# Nanobody edits against a Eubacteriales head-tail connector protein

The target was a head-tail connector protein from Eubacteriales, possibly a single domain of it.

Target sequence: MELIDDAMQYAHAEESKDQVQPLFDAVYAYITNAIEEKDPEKNDNNPIFRLAVKMLFAQWYDDRSQEKGLSKLAFGLRAVIDQIQNGSGGDENAGG

Starting nanobody (VHH): EVQLVESGGGLVQAGGSLRLSCVASGITFLSSFMAWYRQPPGNERDWVATIVSDVLNYADSVKGRFTVSRDNAKNTLYLQMNSLEPEDTATYYCWDREYGIWGQGTLVTVSS

In silico complex, binder last:
Amino acid sequence: MELIDDAMQYAHAEESKDQVQPLFDAVYAYITNAIEEKDPEKNDNNPIFRLAVKMLFAQWYDDRSQEKGLSKLAFGLRAVIDQIQNGSGGDENAGG
Amino acid sequence: EVQLVESGGGLVQAGGSLRLSCVASGITFLSSFMAWYRQPPGNERDWVATIVSDVLNYADSVKGRFTVSRDNAKNTLYLQMNSLEPEDTATYYCWDREYGIWGQGTLVTVSS
């Protein structure tokens, strides 16, 4: 399953892929910026990376739909990002 | 149908520069999620650079020497390659993640 389709299913998105593509791209870039591995083919096949993208996409999708700010990073998502970084110094105390 | 065509490859001396072009046809605007890969002779395809919207990422081996840019008016993605080394010799491919397509590639040969 393509990662964007997986993320849309996880978020229960009702829009078309084209309509949510900008949100997906922002999520993907945000997660990739926080980790060492930048190769899209490797990351797309990494289950932990895929989970991080799906979780953040769903969070931002809900916040965007309700016009809420993106001031909080879910605790579980921070732990996943830290694990992808393999101890490269990620901040455990993410305020959002 | 969406197609990608790379061009601009060729023979260049070490220390030289080349700019590769990837022209997208069959679409009005470039996809926001595109990348460059390369395949050295006799080796597997390696990731070079990614652009997602305006966020750029580069492989460590090319960081500081290669630059990705886009020109949406021309539906073209560019790879500016400076300070070329023999290890940069490869066929370079443009990748569009949104359509899942690759170009046919353009060969870059860097001589010492």
């Amino acid at each position: 399953m393509e990662l964007i389709d997986d993320a849309m299913q996880y978020a229960h998105a009702e829009e078309s892929k084209d309509q949510v593509q900008p949100l997906f791209d922002a999520v993907y870039a945000y997660i990739t910026n926080a980790i060492e591995e930048k190769d899209p083919e490797k990351n797309d096949n990494n289950p932990i990376f895929r989970l991080a993208v799906k979780m953040l996409f769903a969070q931002w999708y809900d916040d965007r739909s309700q016009e809420k700010g993106l001031s909080k990073l879910a605790f579980g998502l921070r732990a996943v990002i830290d694990q992808i970084q393999n101890g490269s110094g990620g901040d455990e105390n993410a305020g959002g | 149908e969406v197609q990608l065509v790379e061009s601009g490859g060729g023979l260049v001396q070490a220390g030289g520069s080349l700019r590769l072009s990837c022209v997208a046809s069959g679409i009005t605007f470039l996809s926001s999620f595109m990348a460059w890969y390369r395949q050295p002779p006799g080796n597997e395809r390696d990731w070079v650079a990614t652009i997602v919207s305006d966020v750029l990422n580069y492989a460590d081996s090319v960081k500081g020497r290669f630059t990705v840019s886009r020109d949406n008016a021309k539906n073209t993605l560019y790879l500016q390659m400076n300070s070329l080394e023999p290890e940069d010799t490869a066929t370079y491919y443009c990748w569009d993640r949104e359509y899942g397509i690759w170009g046919q590639g353009t060969l870059v040969t860097v001589s010492s």

Residues are numbered sequentially along each chain, with no antibody numbering scheme. Every structure, gain, loss and neutral result here was estimated by computation, not measured.

The site took in a helical face of the target (Q21, P22, F24, D25, A26, Y28, A29 and T32), nearby L3, the loop residues K38 and D39, and helical P40, E41 and D44. The binder's framework met the K38 to E41 stretch, with Y37 hydrogen-bonding to D39 and the E41 backbone, while its CDRs reached along the helical face. Each candidate was made from, and compared with, the working design, meaning the best one up to that point.

## CDR1 beside target Y28 and P40

The candidate with F33→Y was predicted to bind worse. Binder F33 had rested against the rings of target Y28 and P40, whereas the tyrosine version could not be placed reliably. The added hydroxyl may have lacked room or a hydrogen-bonding partner there.

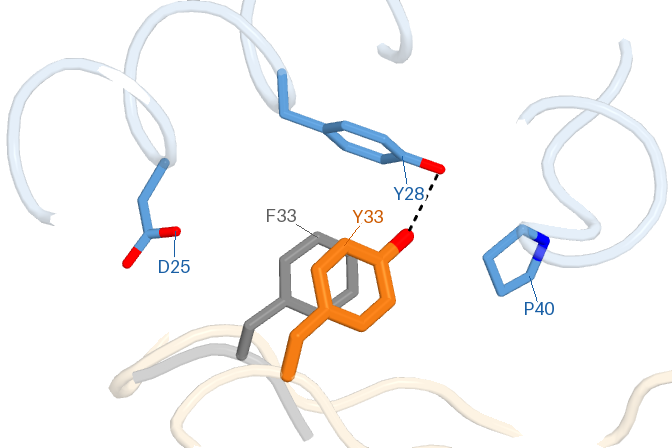
F33→Y near target D25, Y28 and P40, with the old side chain in gray, the new one in orange and target residues in blue. Here and below, any dashes link polar atoms that lie close in one sampled model; only those that persist from model to model count as bonds in the text.

Combining F33→R with S53→V also gave a candidate expected to be a weaker binder. Binder S53, in CDR2, had only grazed target D25, and the new complex was too uncertain for its contacts to be read. A charged arginine seemed a poor match for Y28 and P40, but the two effects could not be separated. The working design stayed as it was.

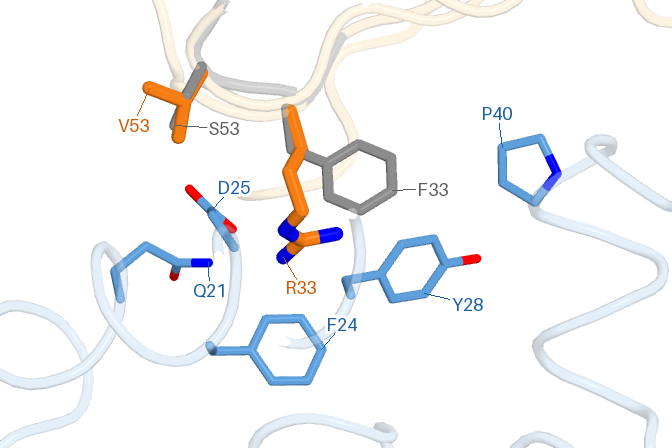
F33→R and S53→V laid onto the earlier pose, with target Q21, F24, D25, Y28 and P40.

## CDR3 and CDR2 around target Q21, D25 and P40

E98→A left predicted binding about the same and was not kept. Binder E98 had touched target Q21 while lying near the like charge of D25, and alanine made no consistent contact. Relief from repulsion may have offset the lost packing, or neither mattered much.

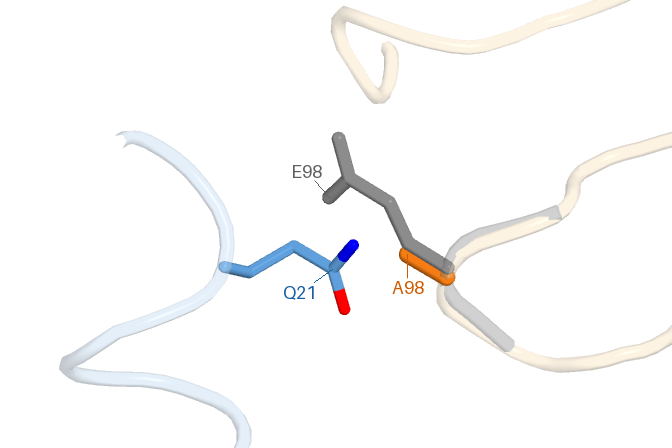
E98→A near target Q21, with the old binder laid onto the new pose.

With T50→S, the candidate was expected to bind about as well as before. Binder T50 had leaned on target P40, which serine, a methyl group smaller, only brushed. That contact appeared to contribute little, and threonine stayed.

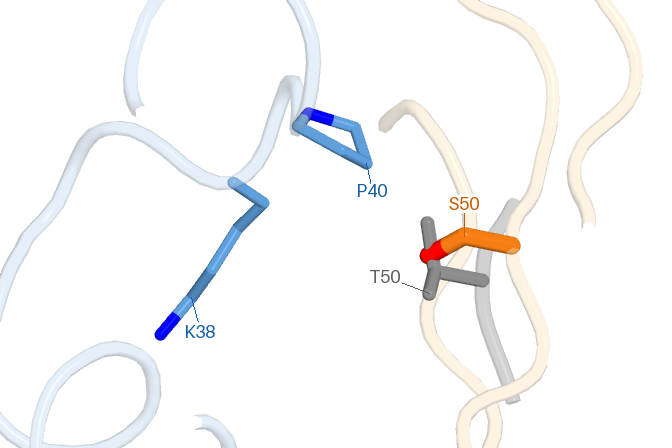
T50→S near target K38 and P40.

S53→A made no appreciable difference to predicted binding and was set aside. The serine's faint contact with target D25 gave way to no lasting contact, suggesting that its hydroxyl had done little.

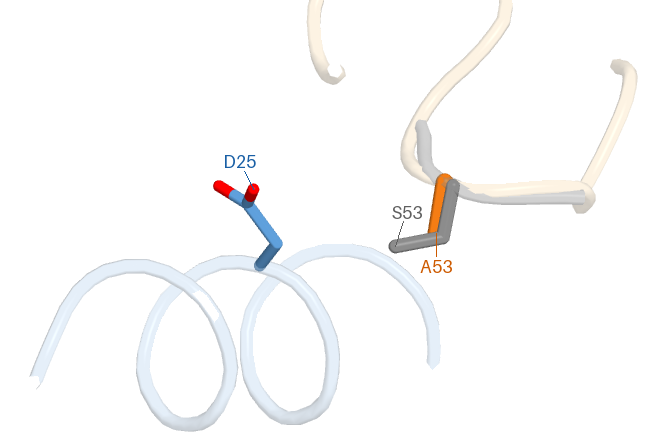
S53→A near target D25.

The S53→L candidate was predicted to bind better and became the working design. Where serine had hardly reached target D25, leucine lay against both D25 and A26. Covering more of the helix with a nonpolar side chain probably outweighed the accompanying loss of the hydrogen bond from binder S32 to D25.

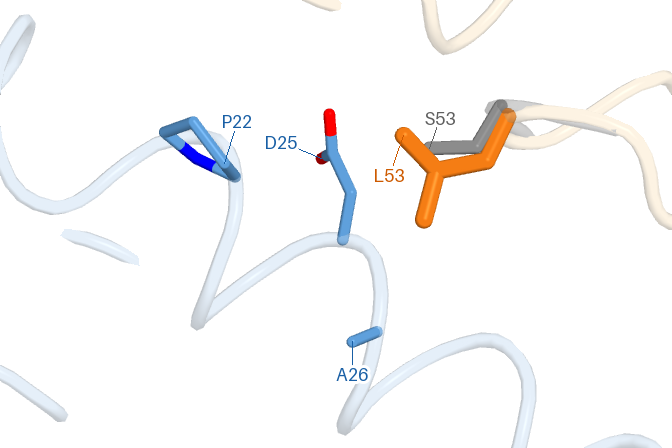
S53→L near target P22, D25 and A26.

V52→I and V55→A together were expected to make a stronger binder, and both were carried forward. Binder V52 had contacted target D25 and A29, and the longer isoleucine reached Y28 as well. Position 55 only skimmed A29 with either side chain. The added hydrophobic contact was the likelier source of the gain, though neither edit was tried alone.

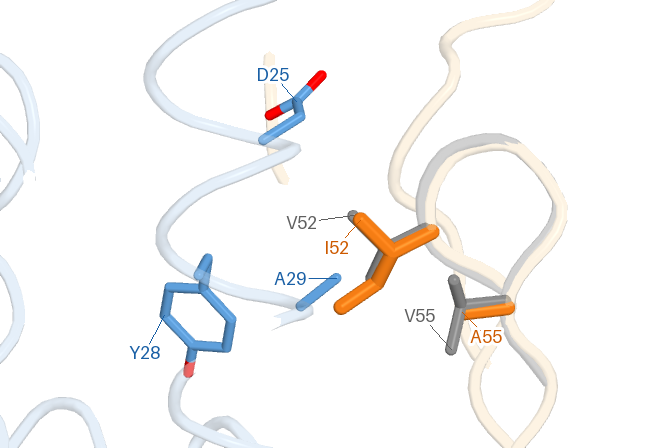
V52→I and V55→A near target D25, Y28 and A29.

## Around target F24, Y28 and D44

R97→L produced a candidate predicted to bind much worse. Binder R97, in CDR3, had lain against target F24 and formed a salt bridge with D44. Leucine could offer nonpolar surface but no charge, and no dependable binding arrangement emerged, which suggested that the ion pair helped to anchor the nanobody.

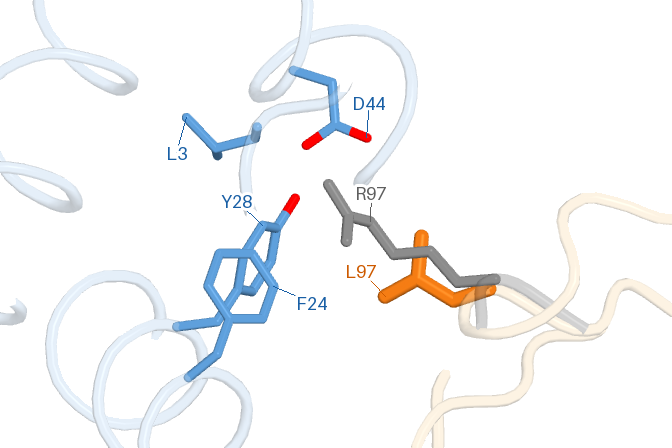
R97→L laid onto the earlier pose, with target L3, F24, Y28 and D44.

For R97→K, predicted binding was essentially unchanged. Lysine preserved the salt bridge with target D44 and rested on Y28 in place of F24. A positive charge on a long side chain thus seemed to matter more than which ring it touched. The working design retained arginine.

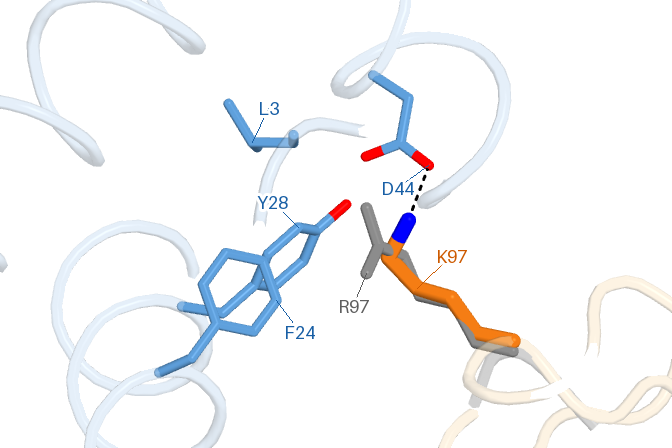
R97→K near target L3, F24, Y28 and D44.

The candidate carrying F33→L was expected to be a weaker binder. Leucine held on to target Y28 but no longer reached P40, and binder T50 lost its P40 contact too. Binder S32 gained packing and a hydrogen bond with D25, and R97 drew against D44, but these evidently did not compensate. Phenylalanine, whose larger ring spanned Y28 and P40, stayed.

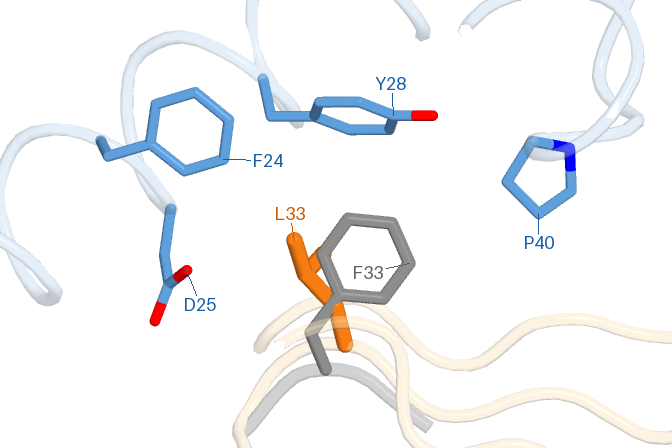
F33→L near target F24, D25, Y28 and P40.

## Along the target from K17 to D25

E98→F was predicted to bind about equally well and was not adopted. In the working design, binder E98 touched target Q21 and sat near the like charge of D18. Phenylalanine removed that repulsion and contacted K17 and Q21. Elsewhere, binder S32 regained its hydrogen bond to D25 while W102 lost contact with E41. As with alanine, the position appeared tolerant.

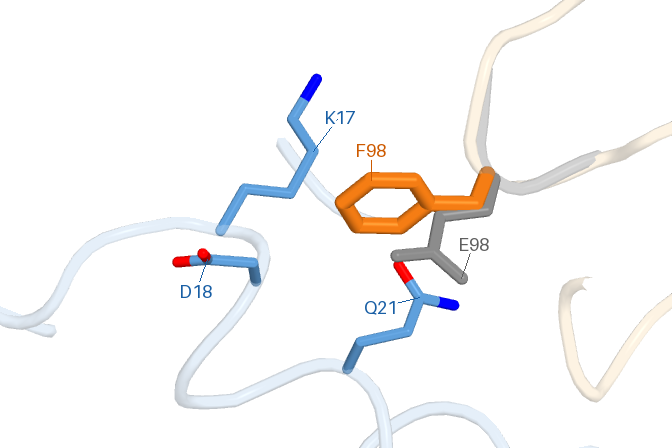
E98→F near target K17, D18 and Q21, with the old binder laid onto the new pose.

Paired edits S32→T and L53→P gave a candidate expected to be a far weaker binder. Threonine lost the serine's slight contact with target D25, and proline merely grazed D25 where leucine had covered D25 and A26. Binder I52 also came away from D25 and Y28, and T50 from P40, although W95 gained contact with E41. Proline's constrained backbone may have distorted CDR2, but a share for threonine could not be excluded.

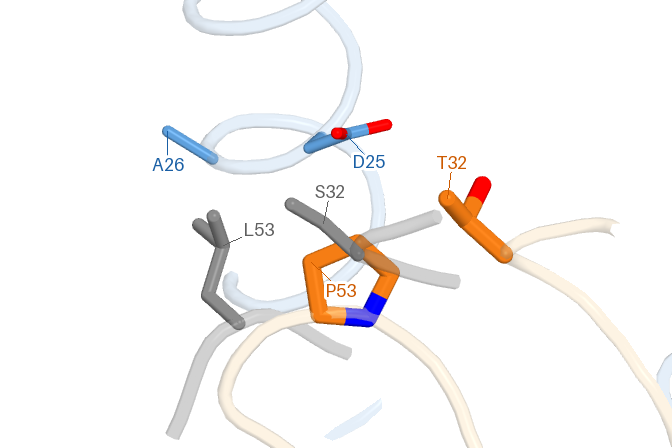
S32→T and L53→P near target D25 and A26.

## CDR3 at target D44

With R97→Y, the nanobody was predicted to bind far worse. Arginine's contacts with target F24 and D44 gave way to a complex too uncertain to interpret. Tyrosine might have suited the neighboring aromatic rings, but like leucine it could not form the salt bridge, again pointing to a need for positive charge.

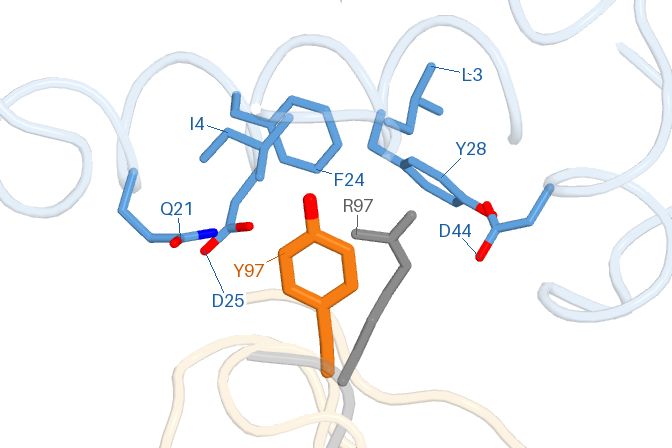
R97→Y laid onto the earlier pose, with target residues including F24, Y28 and D44.

## CDR2 and CDR1 over target D25 to A29

I52→T was expected to make a much weaker binder. Isoleucine had contacted target D25, Y28 and A29, while threonine kept no stable contact. The nanobody shifted, with binder L53 leaving D25 and A26 and T50 leaving P40. Threonine is close in shape to the original valine, so its polar hydroxyl was the likely problem on this patch.

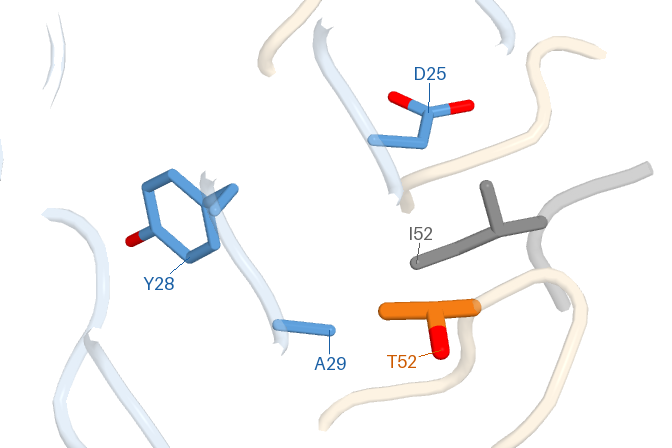
I52→T near target D25, Y28 and A29.

The S32→G candidate was predicted to bind better and took over as the working design. Binder position 32 had only marginal contact with target D25 before and after, so the contacts did not explain the gain. Glycine may have let CDR1 adopt a more comfortable backbone shape.

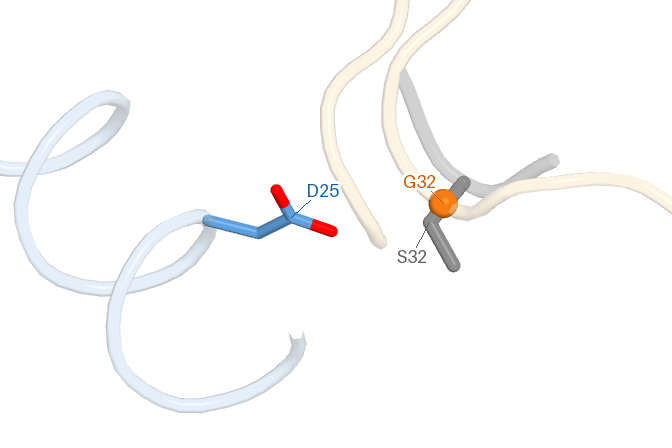
S32→G near target D25.

A candidate with I52→L and L53→I was predicted to bind much worse. Binder L52 retained target D25 and A29 but missed Y28, and I53 only brushed D25 and lost A26. Because the two residues are isomers, the loss pointed to side-chain shape, with branching apparently deciding how each met the helix. Neither edit was isolated, and neither was kept.

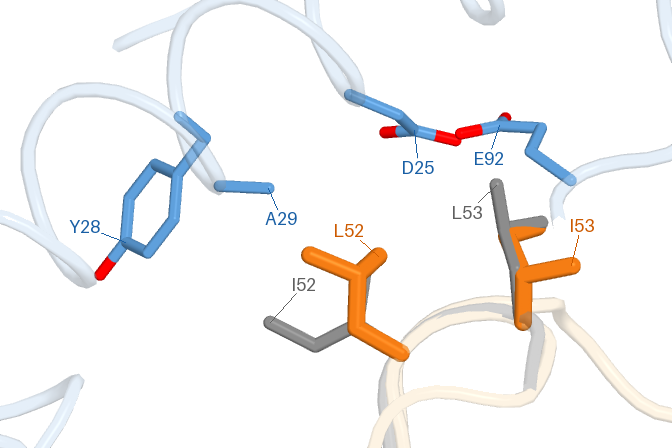
I52→L and L53→I near target D25, Y28 and A29, with the old binder laid onto the new pose.

## The F24, Y28 and D44 region and its neighbors

R97→K, now in the design containing G32, was again expected to bind about as well as arginine. Lysine once more traded target F24 for Y28 while holding the salt bridge with D44, consistent with charge being the main requirement. Arginine remained in place.

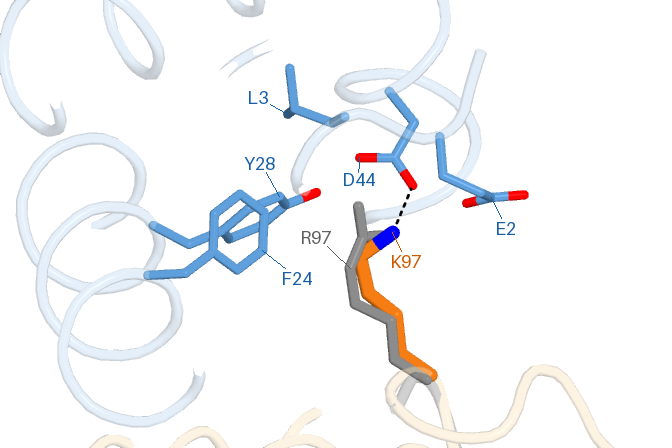
R97→K near target residues including F24, Y28 and D44.

F33→D with L53→F yielded a candidate expected to be a much weaker binder. Binder F33 had covered target Y28 and P40, and L53 had covered D25 and A26, but the edited nanobody had no credible placement. Aspartate put a negative charge at a nonpolar contact on an acidic surface, and phenylalanine may have been too bulky at 53. Either could have been responsible.

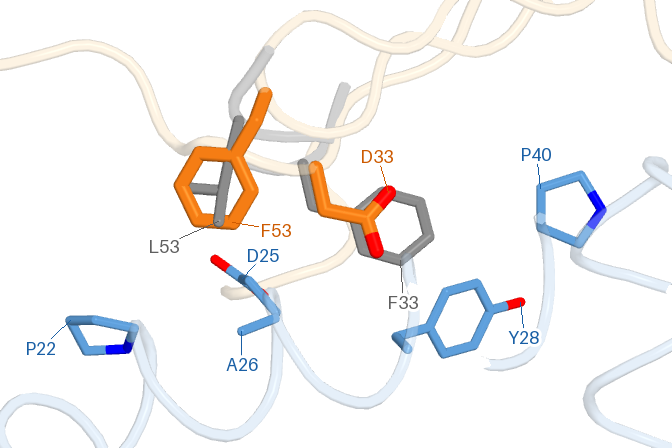
F33→D and L53→F near target P22, D25, A26, Y28 and P40.

## The resulting design and what the target favored

The best design overall carried S32→G, V52→I, S53→L and V55→A. It was predicted to bind far better than the starting nanobody, with moderate confidence in the modelled interface.

Final sequence: EVQLVESGGGLVQAGGSLRLSCVASGITFLSGFMAWYRQPPGNERDWVATIILDALNYADSVKGRFTVSRDNAKNTLYLQMNSLEPEDTATYYCWDREYGIWGQGTLVTVSS

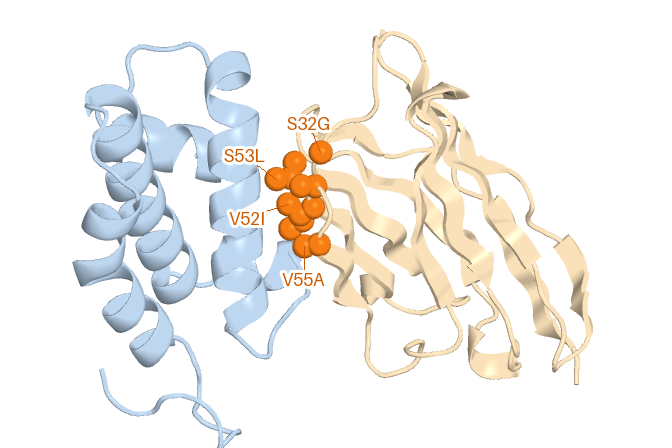
The whole final complex, with the target in pale blue, the binder in pale orange and side chains that differ from the start as orange spheres.

The predictions favored closely fitting nonpolar side chains against the target helix: phenylalanine at binder position 33 spanning Y28 and P40, isoleucine at 52 over D25, Y28 and A29, and leucine at 53 over D25 and A26. They also favored a long, positively charged residue at 97, either arginine or lysine, to pair with target D44. Glycine was preferred to serine at 32 for reasons that remained unclear, while positions 50 and 98 tolerated the edits tried.

The rest of the modelled interface was never edited, so its preferences were untested. Binder Y37 hydrogen-bonded to target D39 and the E41 backbone, R45 formed a salt bridge with E41, and W47, N57, W95 and W102 lay along K38 to E41.

The predictions argued against removing the charge at 97, adding a hydroxyl to the ring at 33 or shrinking that residue, and placing a polar side chain at 52. Charged residues at 33, proline at 53 and the exchange of isomers at 52 and 53 also looked best avoided, though that evidence came only from paired edits.